Interviewer: What chemical problem does this site pose for a binder?

Designer: The target, a sporulation initiation factor Spo0A C-terminal domain-containing protein from Pumilibacter, presents leucines and aromatic rings among charged and polar groups. A nanobody has to cover the greasy surface while accommodating those neighbors. All structures and outcomes here are model predictions, untested by experiment.

Interviewer: The target sequence is: MEKQVTRMTVQRLLISLGVTPKSNGYRYLTSAIMIKLEKRPGDVTMLRLCEQLGAENNATAASVERSMRFAIERAYNLNKLSGINDLFNAYVITKSPTLSDFIMYLVEYLDSFYQFDDLRIV

The starting nanobody is: QVQLVESGGGLVQSGDSLRLSCTASGRSTRFFSLGWYRQAPGKRRELVADIDFLLVIKYADSVKGRFTISRDNTKDTVYLQMNSLKPEDTAVYYCNARLLASGLEYWGKGTQVTVSS

Here is the predicted structure of the unmutated complex.
Amino acid sequence: MEKQVTRMTVQRLLISLGVTPKSNGYRYLTSAIMIKLEKRPGDVTMLRLCEQLGAENNATAASVERSMRFAIERAYNLNKLSGINDLFNAYVITKSPTLSDFIMYLVEYLDSFYQFDDLRIV
Amino acid sequence: QVQLVESGGGLVQSGDSLRLSCTASGRSTRFFSLGWYRQAPGKRRELVADIDFLLVIKYADSVKGRFTISRDNTKDTVYLQMNSLKPEDTAVYYCNARLLASGLEYWGKGTQVTVSS
Repeated sequence: MEKQVTRMTVQRLLISLGVTPKSNGYRYLTSAIMIKLEKRPGDVTMLRLCEQLGAENNATAASVERSMRFAIERAYNLNKLSGINDLFNAYVITKSPTLSDFIMYLVEYLDSFYQFDDLRIV
Repeated sequence: QVQLVESGGGLVQSGDSLRLSCTASGRSTRFFSLGWYRQAPGKRRELVADIDFLLVIKYADSVKGRFTISRDNTKDTVYLQMNSLKPEDTAVYYCNARLLASGLEYWGKGTQVTVSS
């Protein structure tokens, strides 16, 4: 049986890396990673991703981006992002990652080893 | 380095239950995929059950509904609860720990499970 990526899969990954459920950054990062995993034609840029999430949450793209960056920085400062190095068994995280790099690492990991499941079908 | 030590194997009768445990040492297996494989005499090693660090589980079709895999990261331990055992479950059961991205992989020495009629 193939391994399936669900919203809960993404949430467990974020929690395992120190991104806690209490922040808007957690919810935004969860949704951002799910959107990237969908692999729509015409790749989603970081700007369009933040605009989409802002529209869906009555927030500006800048506010969305800032919330996500803050959640990542907090996890890094708590020494929790070293878990990415453990996942890859390599020295990937040497300093606080950019938002784009953080999302890329997680999307690449999930895309390599899991099947995306479209959670909008209910 | 990760060392894996299985326990809980033995001789049981058809219909019985048995619980296997595998404890890792050397480094944390928190981010590892942990699993159970088995090898019967004259057969190739086959997957029984696998549970990754995101709690995504995979079972062999032959054991679905009868076997349950679980893990406890605070003890670096993976379990296999084997219910309704059949003679065809007779095999050496091996613990496996693998980092998916790097391919880093470790095996236990195995524990014998024998199911008599």

Numbering is sequential along each chain, not by an antibody scheme. Each mutant is compared with the incumbent, the best design so far. How does L55G in CDR2 fare?

Designer: It ranks far worse. The binder's Leu55 lies against the target's Arg12, and with glycine no reliable pose emerges. Removing the side chain probably both costs that contact and loosens the loop.

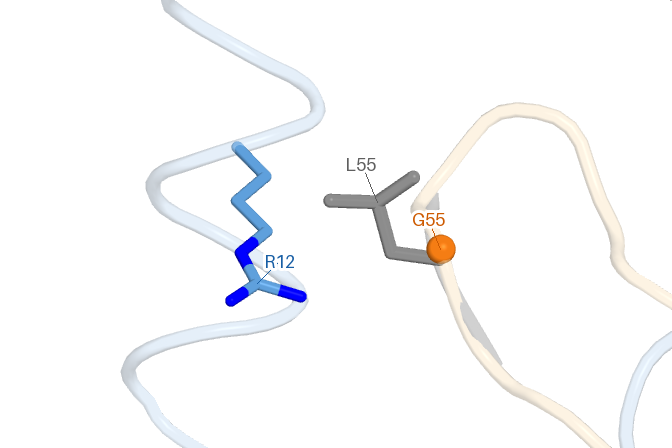
L55G beside target Arg12, with the old side chain gray, the new residue orange and the target blue. Here and below, any dashes link polar atoms that lie close in one sampled model; the text follows the consensus of the predictions, so the two can differ.

Interviewer: What about K58W/L100E, in CDR2 and CDR3?

Designer: This mutant is superior by the score and becomes the incumbent. The binder's Trp58 and Glu100 keep their predecessors' partners, target Met1 and Phe113. Binder Asp50 trades its salt bridge to target Lys3 for contact with Met1, while binder Leu99 and Leu104 reach target Leu87 and Asn89, respectively. A broad indole may suit methionine, but neither change can be credited alone.

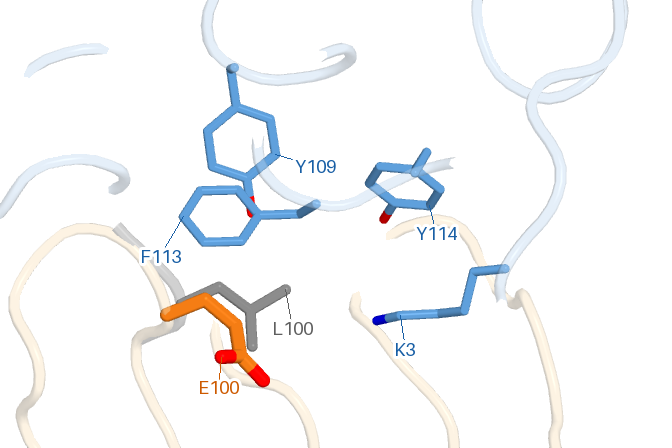
L100E with target Lys3, Tyr109, Phe113 and Tyr114.

Interviewer: And R30V/L54V, in CDR1 and CDR2?

Designer: It ranks worse. The binder loses Arg30's hydrogen bond to the backbone of target Ser16. Val54 still touches the target's Thr9, Arg12, Leu13 and Tyr114, but lacks Leu54's backbone hydrogen bond to Arg12. Either loss could matter, as could binder Arg98 approaching the like-charged target Lys3.

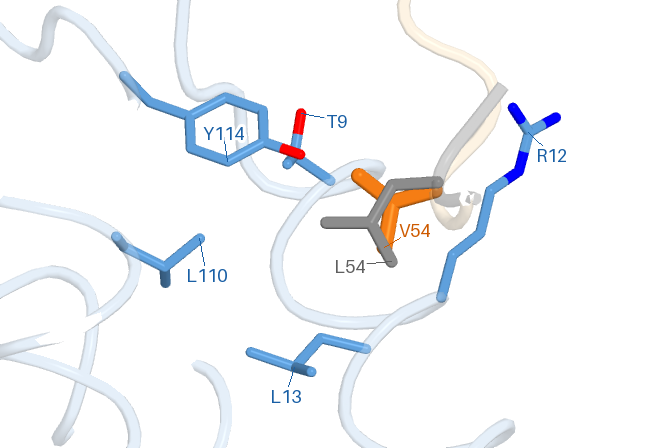
L54V among target Thr9, Arg12, Leu13 and Tyr114.

Interviewer: How does I57T/A101F, in CDR2 and CDR3, compare?

Designer: It is far inferior by the score. Binder position 57 has no lasting contact either way. Ala101 sits against the target's Phe88, Tyr109 and Phe113, whereas the larger phenylalanine misses Tyr109. Binder Arg27 and Leu99 also lose their links to target Asn89 and Leu87, so the ring may displace the loops.

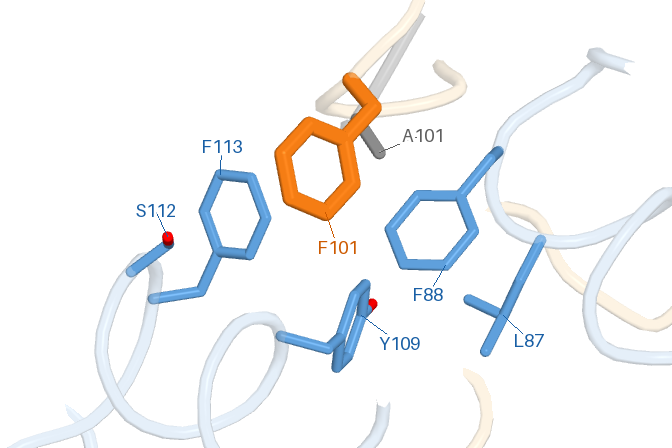
A101F with target Phe88, Tyr109 and Phe113.

Interviewer: What does L99M do in CDR3?

Designer: That ranks worse. The binder's Leu99 rests on target Leu87 and Asn89, but methionine meets only Asp86, probably a poorer partner for a nonpolar chain. Binder Arg98 again nears target Lys3.

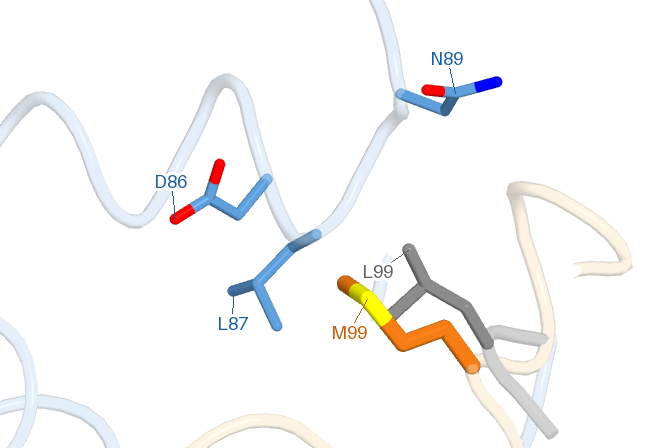
L99M near target Asp86, Leu87 and Asn89.

Interviewer: And L55I/E100L?

Designer: The pair is inferior by the score. Binder positions 55 and 100 still touch target Arg12 and Phe113. Elsewhere, polar bonds form to the target's Lys3, but contacts with its Leu87 and Asn89 disappear. Keeping the local partners does not guarantee keeping the distant ones.

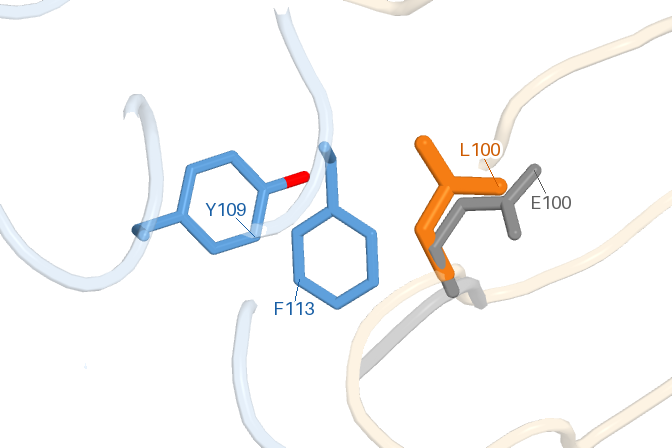
E100L beside target Tyr109 and Phe113.

Interviewer: What happens with D50R/D52Q in CDR2?

Designer: It ranks far worse. The binder's Asp52 has a salt bridge to target Lys3 and a hydrogen bond to Tyr114; glutamine makes neither and lies on Phe113. Binder Arg50 leaves target Met1 to pair with Asp118, and the pose shifts. The new salt bridge seems a poor exchange for the old network.

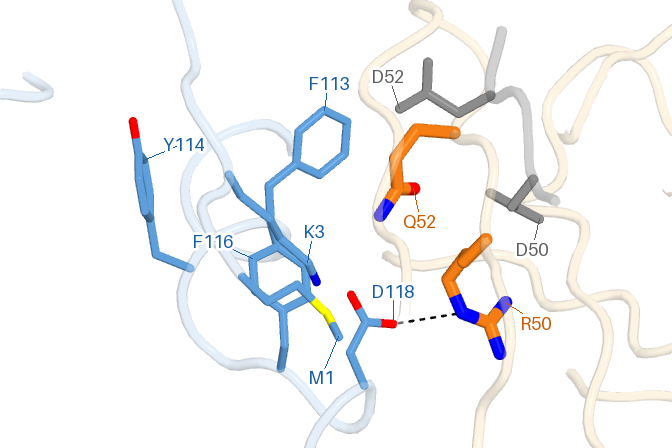
D50R/D52Q with target Met1, Lys3, Phe113, Tyr114 and Asp118.

Interviewer: How about F31W/L99H, in CDR1 and CDR3?

Designer: This ranks better, and both changes carry forward. The binder's Trp31 keeps phenylalanine's contacts with target Gly83, Asp86 and Leu87, adds Ser16 and Leu17, and hydrogen-bonds to Asp86. Binder His99 stays against target Asn89 and bonds to the backbone of Asp86 and Leu87. Both rings offer an NH donor along with packing surface, which plausibly outweighs lost contacts such as binder Arg27's bond to Asn89.

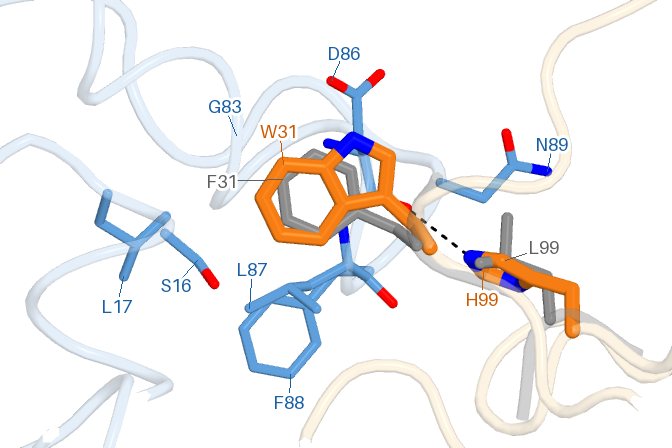
F31W/L99H with target Ser16, Leu17, Gly83, Asp86, Leu87 and Asn89.

Interviewer: And L55Y/V56D in CDR2?

Designer: By the score, it is far inferior. The binder's Tyr55 only grazes target Arg12, and Asp56 largely gives up valine's packing against target Lys3 and Tyr114. Binder Leu54 also loses target Thr9. A nearby lysine does not ensure that a new acid finds a salt bridge.

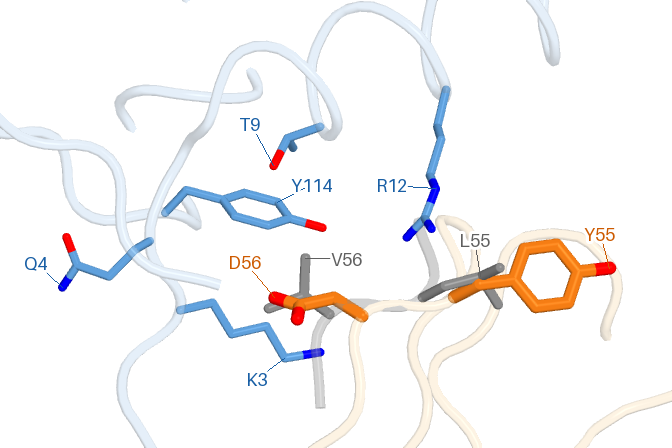
L55Y/V56D near target Lys3, Arg12 and Tyr114.

Interviewer: What of F53H/L54K in the same loop?

Designer: It ranks far worse, with no dependable pose. In the incumbent, binder Phe53 covers target Leu13, Leu87 and Tyr109, and Leu54 also meets Leu13. Polar replacements probably suit that greasy surface badly, and lysine would bring positive charge near target Arg12.

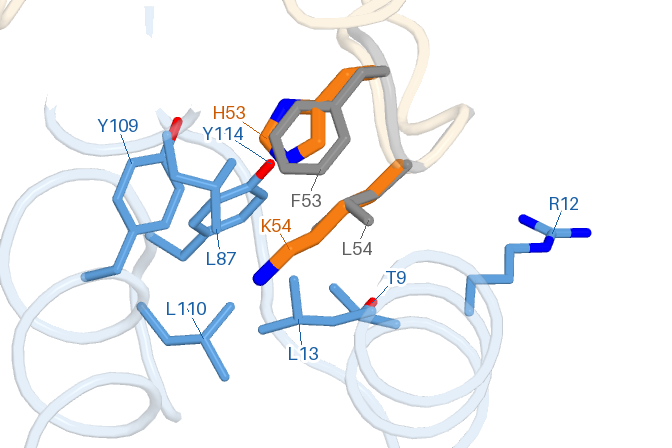
F53H/L54K laid onto the earlier pose, with target Arg12, Leu13, Leu87 and Tyr109.

Interviewer: And W31F/A101F?

Designer: The mutant is far inferior by the score, and its placement is uncertain. Phenylalanine cannot make binder Trp31's hydrogen bond to target Asp86, though earlier designs tolerate it there. That casts suspicion on bulk at binder position 101, beside target Phe88 and Phe113, without isolating it.

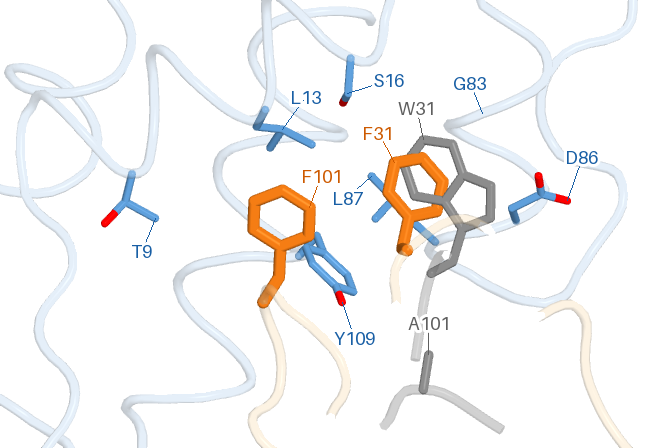
W31F/A101F with target Ser16, Asp86, Leu87 and Tyr109.

Interviewer: How does L54F/L55Y do?

Designer: It ranks far worse. Binder Phe54 keeps leucine's neighbors but not its backbone bond to target Arg12, which Tyr55 again scarcely reaches. The binder's Trp31 loses target Ser16 and its Val56 loses Lys3, suggesting that the rings seat the loop poorly.

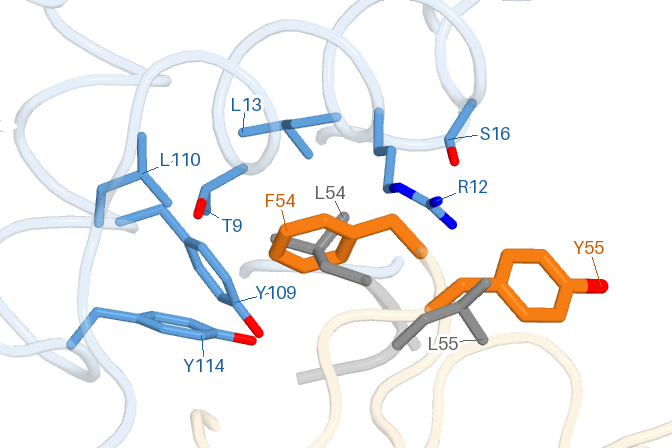
L54F/L55Y with target Thr9, Arg12, Leu13 and Tyr114.

Interviewer: What about R27K/S102D, in CDR1 and CDR3?

Designer: It ranks about level, so the incumbent stays. Binder position 27 loses a marginal touch on target Asn89, while Asp102 adds a hydrogen bond to serine's contact with that residue. Binder Glu100 also pairs with target Lys3. These extra polar links bring no net gain, perhaps because water competes for them.

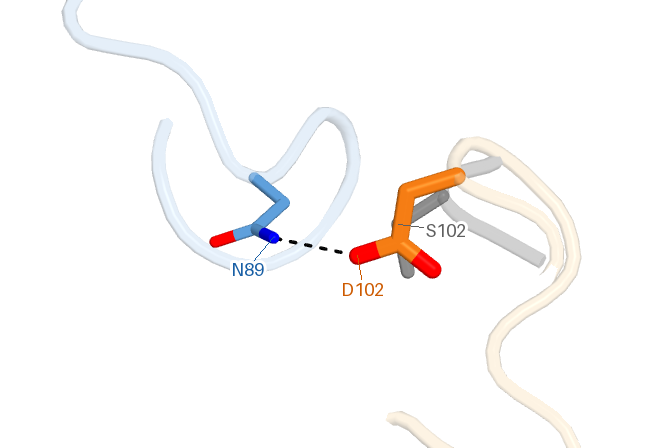
S102D beside target Asn89.

Interviewer: And W31Q/H99V?

Designer: That is far inferior by the score, and the model settles on no convincing pose. The change removes both binder rings that grip target Asp86 and Leu87. Glutamine lacks tryptophan's broad face, and valine's side chain cannot hydrogen-bond, so this patch probably loses its anchoring.

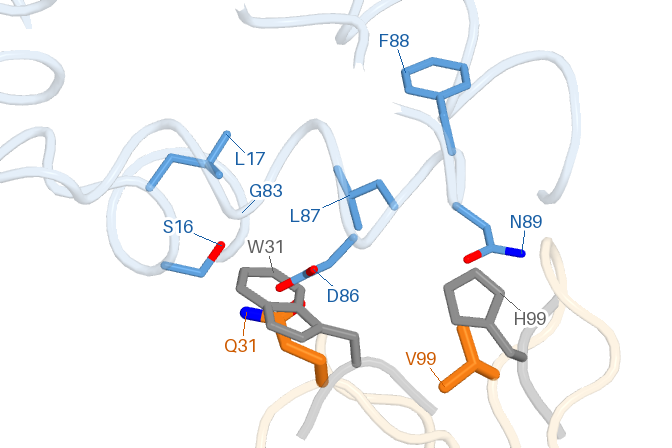
W31Q/H99V with target Leu17, Asp86, Leu87 and Asn89.

Interviewer: Where does F53Y/W58F land?

Designer: It ranks far worse. Binder position 53 still touches target Leu13, Leu87 and Tyr109, and position 58 still touches Met1, so the contacts leave this unexplained. A hydroxyl among leucines is one possible cost, and a smaller ring on methionine another.

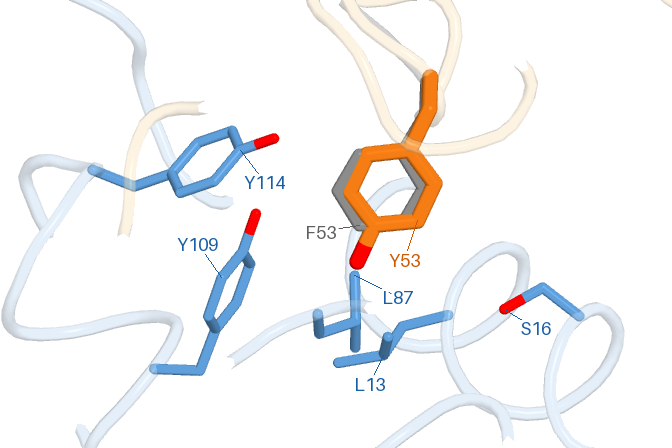
F53Y among target Leu13, Leu87 and Tyr109.

Interviewer: And S33E/E100R, in CDR1 and CDR3?

Designer: The pair ranks worse. Binder Glu33 turns serine's faint contact with target Lys3 into a salt bridge, and Arg100 stays on target Phe113 while adding a bond to its backbone. These gains do not account for the decline, though stripping water from charged groups can be costly.

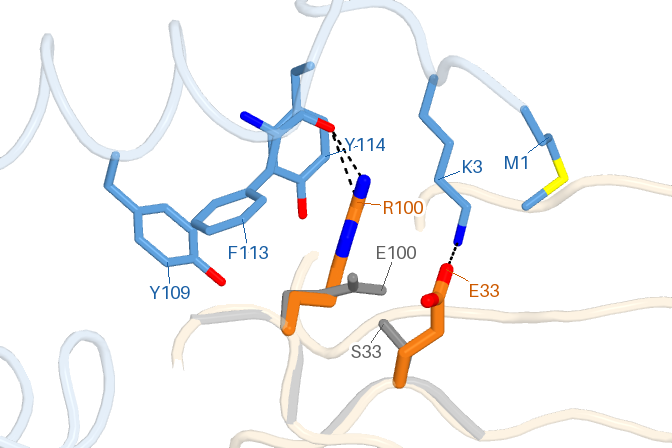
S33E/E100R with target Lys3 and Phe113.

Interviewer: What does L54H do alone?

Designer: It is far inferior by the score and yields no trustworthy pose. The binder's leucine nestles among target Thr9, Arg12, Leu13 and Tyr114, where a flat, polar ring probably fits badly. Here the loss belongs to this position alone.

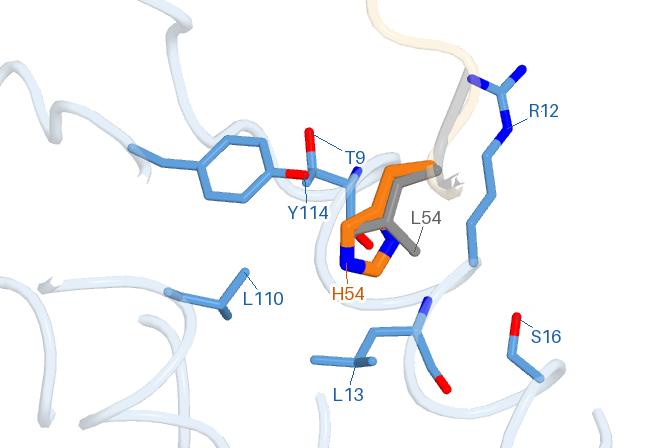
L54H laid onto the earlier pose, with target Thr9, Arg12, Leu13 and Tyr114.

Interviewer: And F53L alone?

Designer: It ranks better and takes over as incumbent. Binder Leu53 keeps target Tyr109 but gives up Leu13 and Leu87. Binder Arg27 regains its hydrogen bond to target Asn89, while Val56 loses target Tyr114. More packing cannot be the explanation; a smaller nonpolar side chain may let the loops settle more comfortably.

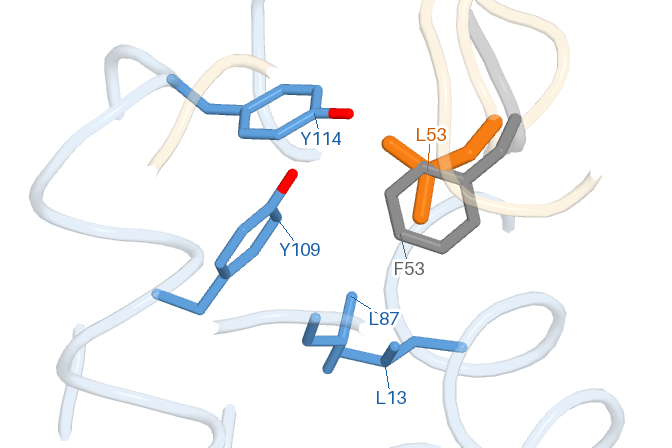
F53L with target Leu13, Leu87 and Tyr109.

Interviewer: How does D50V/L55K in CDR2 compare?

Designer: It is inferior by the score. Binder positions 50 and 55 keep their partners, target Met1 and Arg12. The contacts reveal no cause, although losing an acid and adding a base near the target's Lys3 and Arg12 could be unfavorable.

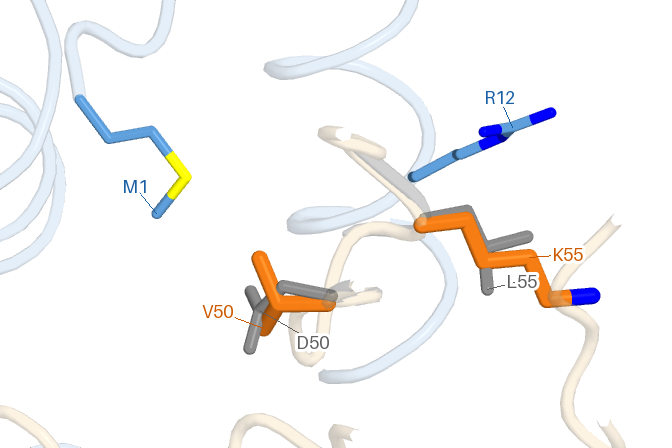
D50V/L55K with target Met1 and Arg12.

Interviewer: Which design is best overall?

Designer: The one carrying F31W/F53L/K58W/L99H/L100E. It ranks far better than the start, and its interface is predicted with confidence.

Its sequence is: QVQLVESGGGLVQSGDSLRLSCTASGRSTRWFSLGWYRQAPGKRRELVADIDLLLVIWYADSVKGRFTISRDNTKDTVYLQMNSLKPEDTAVYYCNARHEASGLEYWGKGTQVTVSS

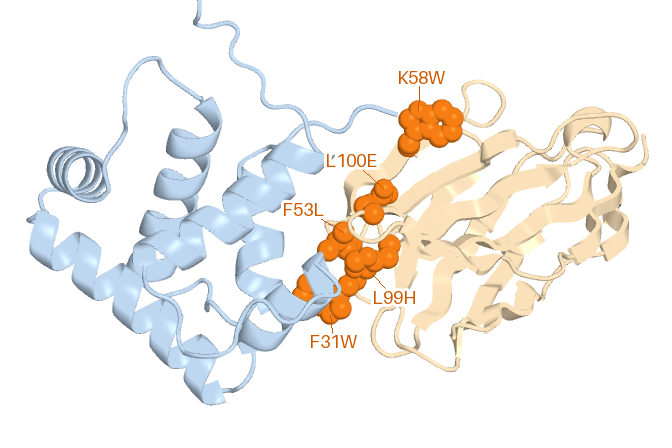
The final complex, target pale blue and binder pale orange, with side chains that differ from the start as orange spheres.

Interviewer: What does this target want from a binder?

Designer: The predictions favor rings that both pack and donate hydrogen bonds, binder Trp31 and His99, around target Asp86 and Leu87. In CDR2 they favor leucines at 53, 54 and 55, facing the target's Tyr109, Leu13 and Arg12, with Asp52 holding target Lys3 and Tyr114. Binder Trp58 on target Met1 and Glu100 on Phe113 earn their place as a pair, and a small Ala101 appears to suit the space by target Phe88 and Phe113.

They disfavor glycine at binder position 55 and histidine at 54. Mutants with combined changes also argue against aromatic bulk at 54, 55 or 101, and against new positive charge in CDR2. An added salt bridge is no assurance of a better design; on this target, fit appears to matter more.